# A helical minibinder against ribosomal protein eL31

The starting design is a 76-residue helical minibinder, rich in glutamate and lysine, with no well-defined position on its target, the large ribosomal subunit protein eL31 of Methanococcus aeolicus. Nothing here has been measured: every structure and every change in binding is a computed prediction.

Target sequence: MEDERIYTIPLRDVTNNSPSTKRAPRAMRKIRDFLKRHTKSDNIKIDNSINEKVWERSLNKIPARIRVKVVKEDDMVIATLIK

Starting design: SEKEEALKEFLEYARDVAKDMVKKMKKKGIKLEGEEYKKFMERYIKENLLKEMFEKLGGDYDELMEVFAEEVKEAQ

Folding the sequences together gives this model.
Amino acid sequence: MEDERIYTIPLRDVTNNSPSTKRAPRAMRKIRDFLKRHTKSDNIKIDNSINEKVWERSLNKIPARIRVKVVKEDDMVIATLIK
Amino acid sequence: SEKEEALKEFLEYARDVAKDMVKKMKKKGIKLEGEEYKKFMERYIKENLLKEMFEKLGGDYDELMEVFAEEVKEAQ
Repeated sequence: MEDERIYTIPLRDVTNNSPSTKRAPRAMRKIRDFLKRHTKSDNIKIDNSINEKVWERSLNKIPARIRVKVVKEDDMVIATLIK
Repeated sequence: SEKEEALKEFLEYARDVAKDMVKKMKKKGIKLEGEEYKKFMERYIKENLLKEMFEKLGGDYDELMEVFAEEVKEAQ
């Protein structure tokens, strides 16, 4: 079984520091950057479940945090949403 | 409008992803001209789910492709 890591990525600062129209795009950027730093990999695949969660409400209503499961497969890091 | 601003902001995010793609293409030795880079680019956009999300926002996939093509051109 591959090594699985669970991260809770806080997004509250994105909401607090970003205009409403920029929150979801900046949240996606933060998630991607967080995973790059913590997995030390440039090859990140963000599963559709994460995209759907960040963008599901309105363009300016993002979750305060997001929990993701990260699995390394070969040379790729795959992140999927945990409820 | 708020929708048009969100599309613009999504394209800024997409541009950051495109820069990462270009770095990967150079590392793999994929030519940044001709038709082969377009195949890699299209697959990369789909694997990062950018097409699906941009179209859900009402965006035009061709516009997304243009942003990625611009980054490839700038890297030549």

Each design is made from the current lead, the best sequence so far, and compared with it. Mutations always refer to the binder.

## The binder's helical surfaces

E12L+E47N removes an acid from each of helices 1 and 2; neither glutamate has an identifiable partner on the target. Adding this pair to the binder should probably make binding weaker, and it is not kept. The position of the binder stays uncertain, so no contact accounts for the result.

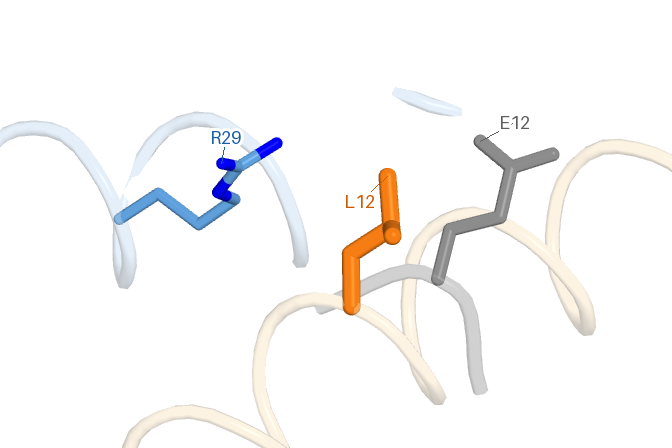
E12L beside target R29, with the old side chain in gray, the new one in orange and the target's residues in blue. Each close-up shows one of several predicted models, with close polar atoms joined by dashes; the discussion ignores those that don't recur across predictions.

E12L alone makes the same exchange of acid for hydrocarbon in helix 1. The thing to know about E12L is that it is predicted to leave the interaction much as it is, so the current lead stands. This tentatively points to E47N as the unhelpful part of the previous pair.

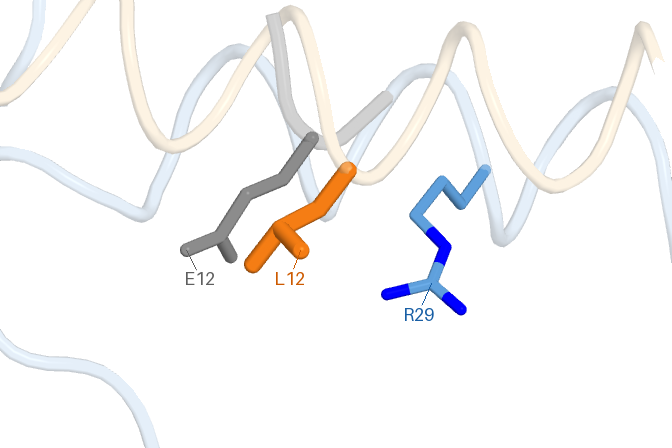
The E12L mutation, drawn with target R29.

E52H replaces a helix 3 glutamate, again without defined contacts, with a largely neutral ring. If E52H is tested, it should come out behind the current lead, and it is dropped. Lost negative charge may matter against a target with many basic residues, but no reliable placement supports that guess.

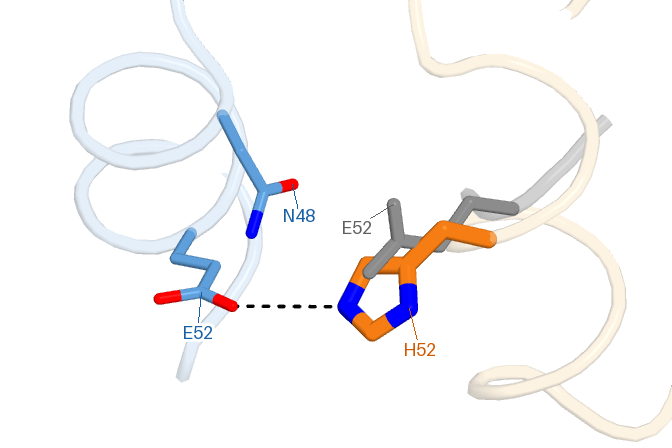
Binder mutation E52H, with the target's N48 and its own E52.

N48D turns an amide in helix 2, whose partners are unknown, into an acid of nearly the same shape. The N48D variant looks, in the model, like a worse binder than the current lead, and N48 stays. Aspartate cannot donate side-chain hydrogen bonds as asparagine does, which is a possible cause, though the complex remains undefined.

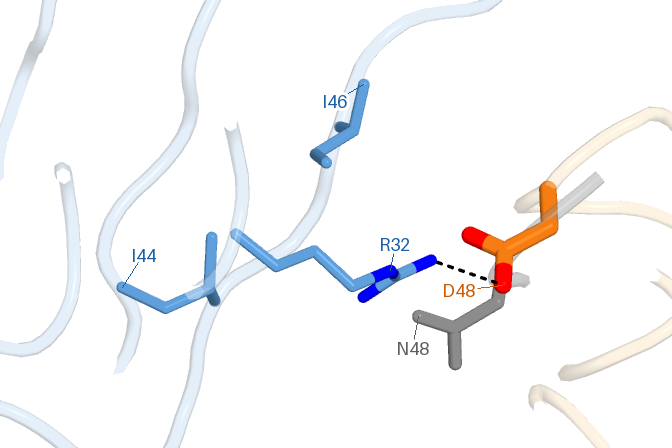
Binder mutation N48D near target R32, I44 and I46.

D16E lengthens a helix 1 acid that has no assigned contacts. Put simply, D16E is expected to make this binder stick less tightly, and it is set aside. Since the charge is unchanged, reach or flexibility may matter, but there is no dependable interface to inspect.

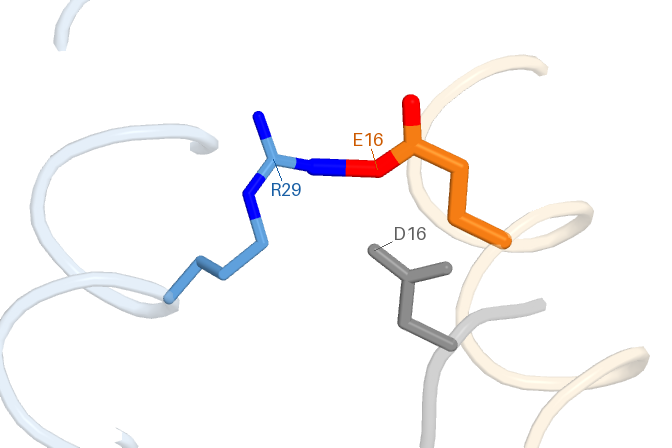
D16E alongside target R29.

K23S+K24F+E47N replaces adjacent helix 1 lysines with a small polar residue and an aromatic one, and neutralizes position 47. None of the old residues has a known partner. Adding these mutations should make little difference to binding, and the design is not adopted. It still finds no definite site, and opposing effects could be hidden within the combination.

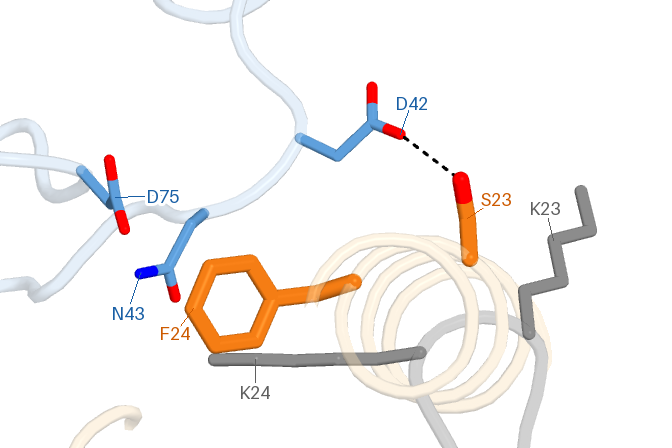
K24F and K23S with target D42, N43 and D75.

E2Y puts an aromatic ring at the start of helix 1, in place of a glutamate with no established contacts. The modelled interaction is essentially unaffected, so E2 remains. The ring evidently does too little to settle the binder in one place.

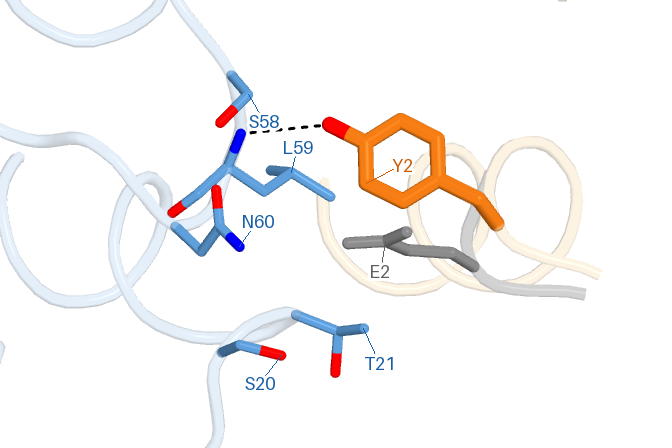
E2Y with target S20, T21, S58, L59 and N60.

E52P returns to the helix 3 glutamate, still without a known partner. If tested, this design should fall behind the current lead, and it is discarded. Contacts offer no explanation, but proline lacks a backbone NH and may disturb the helix, besides removing the charge as histidine does.

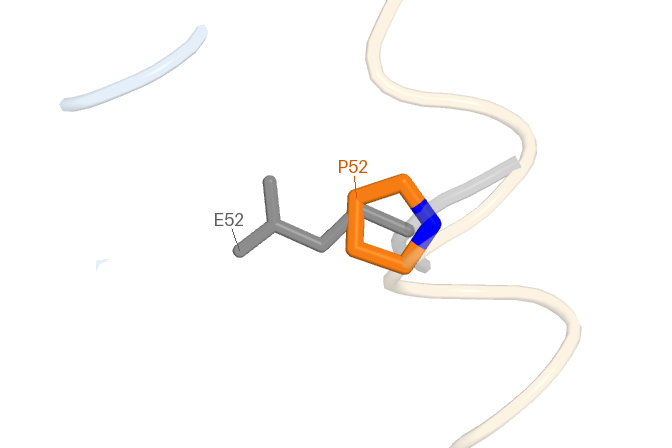
E52P, with the old binder overlaid on the new placement and no target residue close enough to draw.

F10K+L57V changes two hydrophobic residues of undetermined contacts, charging one in helix 1 and shortening the other in helix 3. This variant is predicted to be a poorer binder, and the starting design remains the current lead. Loss of nonpolar packing, within the binder or against the target, is plausible, although the placement is unresolved and the mutations cannot be separated.

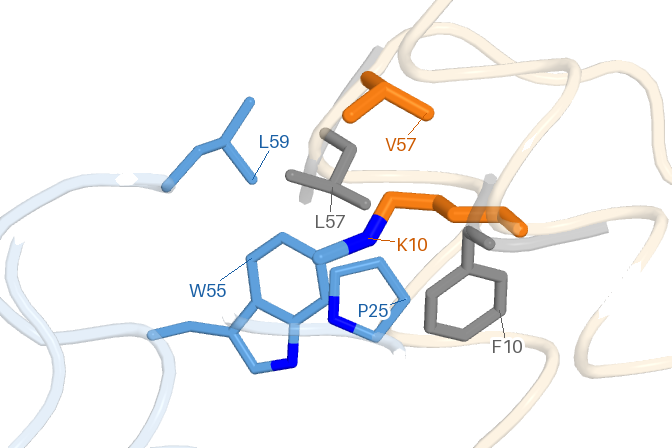
F10K and L57V with target P25, W55 and L59.

## Helices 1 and 2 and the adjoining loop

K24F+E47N repeats two earlier mutations at residues without defined partners, this time leaving K23 in place. Put simply, the pair is predicted to make the binder stick more tightly, and it becomes the current lead.

The binder now has a definite position. Its F24 rests against target N43 and D75, while its N47 lies against target K45 and forms a backbone-to-backbone hydrogen bond with I46, in a strand of the target. The ring and the backbone contact may together fix the orientation, but neither mutation can take sole credit. Because the same pair brings no gain when accompanied by K23S, serine at 23 appears unfavorable, perhaps because it supports a helix poorly.

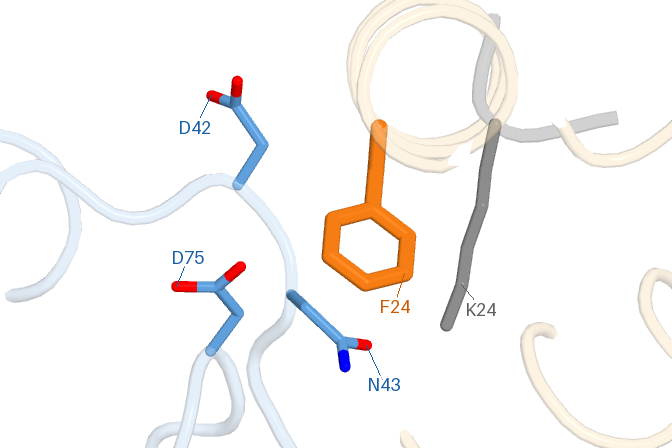
K24F beside target D42, N43 and D75.

V17Y+Y44R+L49Q alters three contacting residues. Binder V17, in helix 1, touches target R32; Y44, in helix 2, hydrogen-bonds to R32 and the backbone of target D42; and the loop residue L49 lies against target I46, N48 and N51. Adding these mutations should make binding weaker, and none is retained.

Binder Y17 still touches R32, R44 hydrogen-bonds to target N43 instead, and Q49 touches only target N48. Contacts also shift along helix 1, where the salt bridge to target R29 passes from E9 to E12. An arginine near the target's positive R32 may be unwelcome, but any of the three changes could contribute.

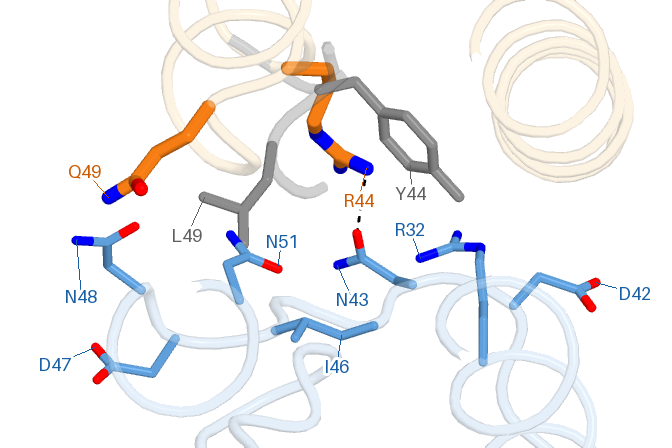
L49Q and Y44R with target R32, D42, N43, I46, D47, N48 and N51.

Y13D+K23N changes two helix 1 residues: Y13 lies across target M28, R29 and R32, and K23 touches target D42. The thing to know about this pair is that it greatly strengthens the predicted interaction, and both mutations are carried forward.

Binder D13 forms a salt bridge with R29, while N23 only grazes D42. Binder D20, N48 and L57 gain contacts with target D42, R32 and P25, respectively, although E9 loses target R26 and R29, and M53 loses target N51. An acid suits this basic target helix, but the gain could equally come from N23 or the wider resettling.

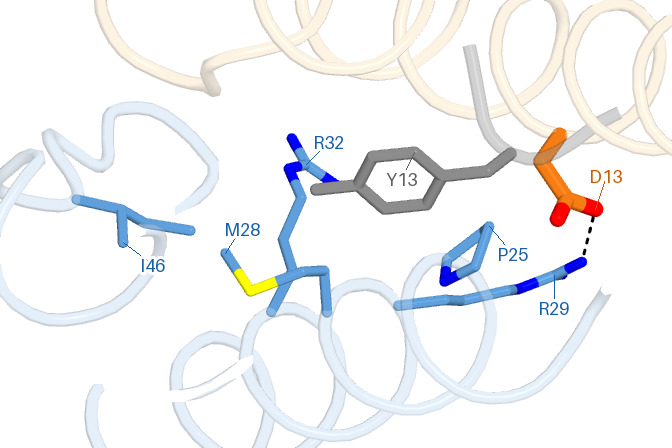
Y13D among target P25, M28, R29, R32 and I46.

## The faces of helices 1 and 3

E5D shortens an acid early in helix 1 that just brushes target K22. If E5D is tested, it should come out ahead of the current lead, which it therefore replaces. D5 has the same marginal contact, so local chemistry does not explain the gain. A new hydrogen bond between binder E52 and target N51 suggests a small adjustment elsewhere.

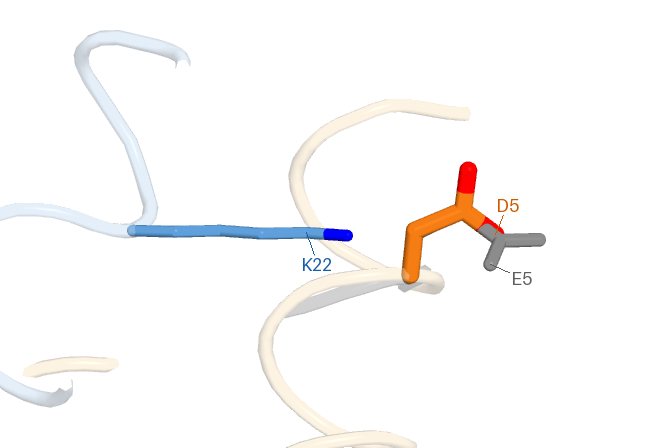
E5D next to target K22.

D13Y+E52Q+M53Q restores the helix 1 tyrosine and puts two glutamines in helix 3. Beforehand, D13 pairs with target R29, E52 hydrogen-bonds to target N51, and M53 touches target M28 and W55. In the model this variant looks like a better binder, and it becomes the current lead.

Y13 keeps contact with R29 without the salt bridge, Q52 hydrogen-bonds to both target N48 and N51, and Q53 retains the methionine's partners. Binder F10 also reaches target P25. Glutamine both donates and accepts hydrogen bonds, which may suit the two asparagines. Evidently neither position 13 nor 52 requires an acid, so the earlier losses with histidine and proline may reflect geometry more than charge.

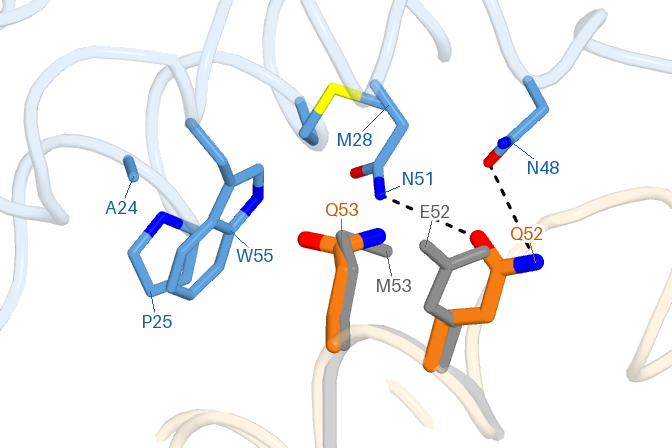
M53Q and E52Q with target A24, P25, M28, N48, N51 and W55.

F24K+Q53M restores two starting residues, replacing the ring against target N43 and D75 and the glutamine against target M28 and W55. Put simply, the binder is expected to stick far less tightly, and the pair is rejected. The design no longer holds a definite position. Earlier leads sit stably with M53, so loss of F24 is the likelier cause, though it is not isolated here.

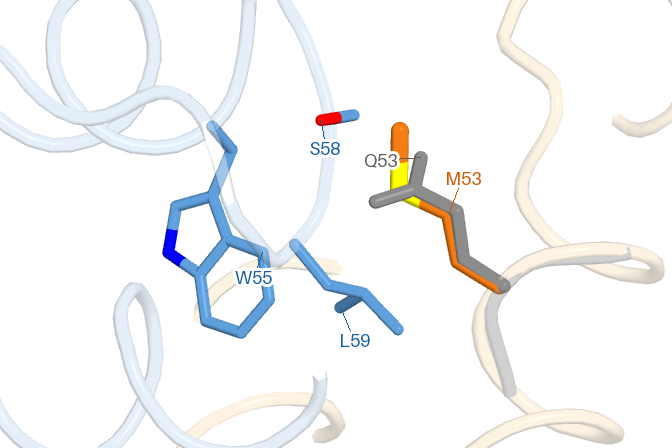
Q53M with target W55, S58 and L59, the old binder overlaid on the new placement.

## The connecting loop and the ends of helix 1

D5E+L49Q lengthens the acid that grazes target K22 and replaces the loop leucine lying against target I46, N48 and N51. Adding this pair should make binding much weaker, and the current lead is unchanged.

E5 hydrogen-bonds to target T21, and Q49 to the backbone of I46 while still touching both asparagines. Binder A6 and E9 gain contacts, but N47 loses its backbone bond to I46, binder N48 leaves target R32, and F10 leaves target P25. Glutamine may make its bond at the expense of its neighbors' fit. D5E also undoes a favorable mutation and probably shares the cost.

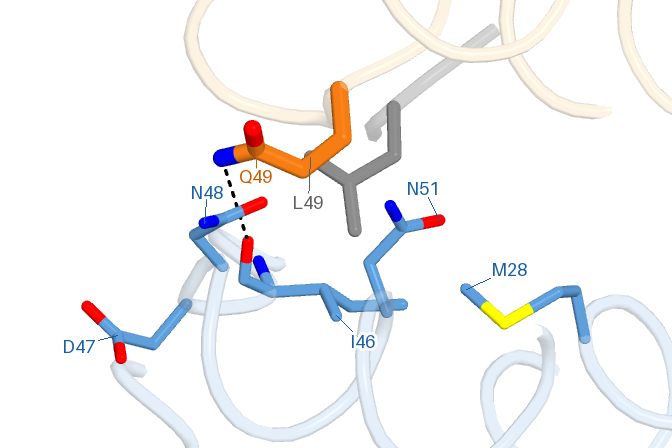
L49Q with target M28, I46, D47, N48 and N51.

D20N+F24Y makes two chemically small changes in helix 1. D20 forms salt bridges with target R32 and K36, despite lying near the like-charged target D42, and F24 touches target N43 and D75. The thing to know about this pair is that it severely weakens the predicted interaction, so it is not kept. The binder's position again becomes uncertain. Loss of the salt bridges is a likely reason, although the added hydroxyl at 24 may also fit poorly.

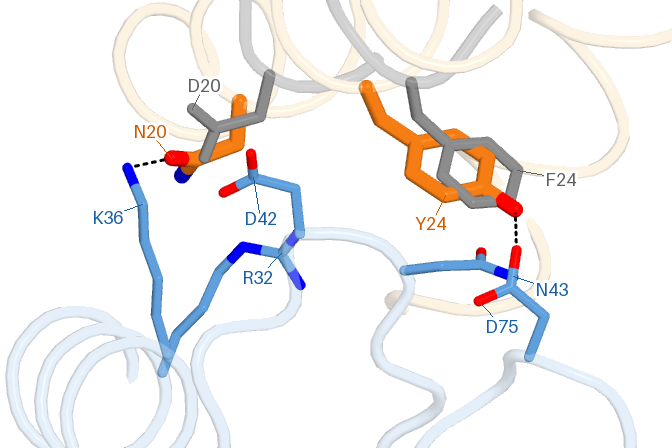
D20N and F24Y with target R32, K36, D42, N43 and D75.

L49N puts a short amide in place of the leucine that touches target I46, N48 and N51. If tested, it should come out slightly ahead, and it becomes the current lead.

N49 hydrogen-bonds to the I46 backbone and touches target N48, while binder N47 keeps its own backbone bond. Being shorter than glutamine, asparagine may reach the strand without displacing its neighbors. Elsewhere, binder E9 trades a salt bridge with target K22 for one with R29 and gains contact with P25 and R26, while binder F10 and K28 lose target P25 and D75, respectively. These exchanges may explain why the gain is small.

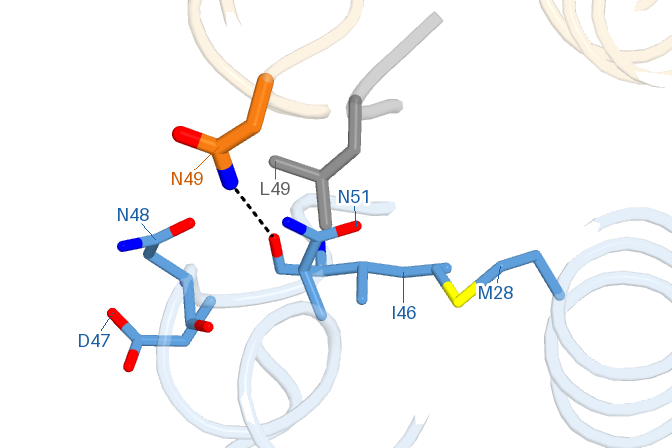
L49N with target M28, I46, D47, N48 and N51.

K27R changes a helix 1 lysine that forms a salt bridge with target D42. The K27R variant is computed to be neither a better nor a worse binder than the current lead, and K27 stays. R27 bridges to both target D42 and D75, and binder F24 and K28 gain contacts nearby. Such additional charge pairs may repay little more than the cost of displacing water and ordering a long side chain.

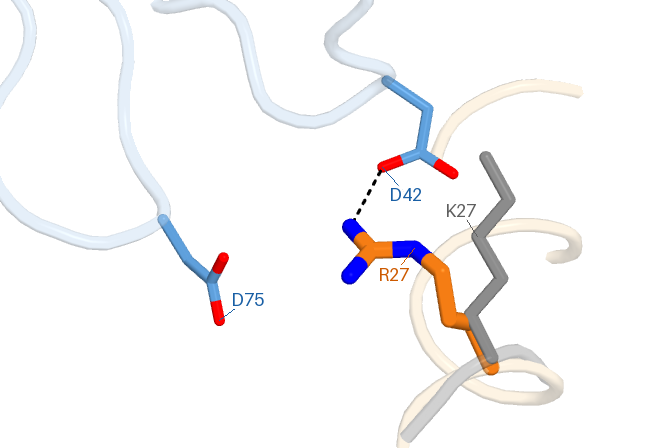
K27R with target D42 and D75.

## The interface as a whole

The best design overall carries E5D+K23N+K24F+E47N+L49N+E52Q+M53Q. It is predicted to bind far better than the starting design, through a well-defined interface.

Its sequence is: SEKEDALKEFLEYARDVAKDMVNFMKKKGIKLEGEEYKKFMERYIKNNNLKQQFEKLGGDYDELMEVFAEEVKEAQ

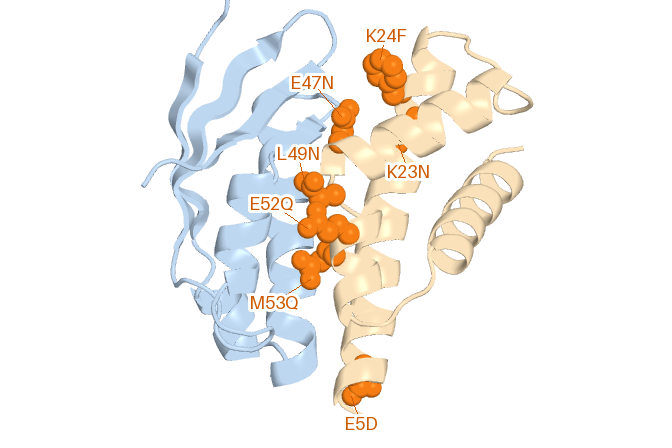
The whole final complex, with the target in pale blue, the binder in pale orange and the side chains that differ from the start as orange spheres.

Along the target's basic helix, the predictions favor acids on binder helix 1: E9 pairs with target R26 and R29, D16 with R29, and D20 with R32 and K36. Between them, Y13 covers target M28, R29 and R32, although aspartate also serves at that position. Farther along, the preferred residue at 24 is phenylalanine, against target N43 and D75, and either lysine or arginine at 27 meets target D42.

Around the target's strand, the predictions favor neutral amides. Binder N47, N48 and N49 all hydrogen-bond to the backbone of target I46, N47 through its own backbone, and Y44 bonds to the adjoining target loop at D42 and N43. Glutamines at 52 and 53 belong to a favored combination, with Q53 bonding to target N51. Bulky nonpolar side chains at binder positions 10 and 57 rest against target W55.

The single changes to avoid are glutamate at 5 or 16, aspartate at 48, histidine or proline at 52, and apparently serine at 23. Combinations that remove F24, neutralize D20, put glutamine at 49 or replace F10 and L57 are also predicted to bind worse, though the blame within each is uncertain. Side-chain length and hydrogen-bond geometry appear to matter alongside charge, and an extra contact does not by itself improve predicted binding.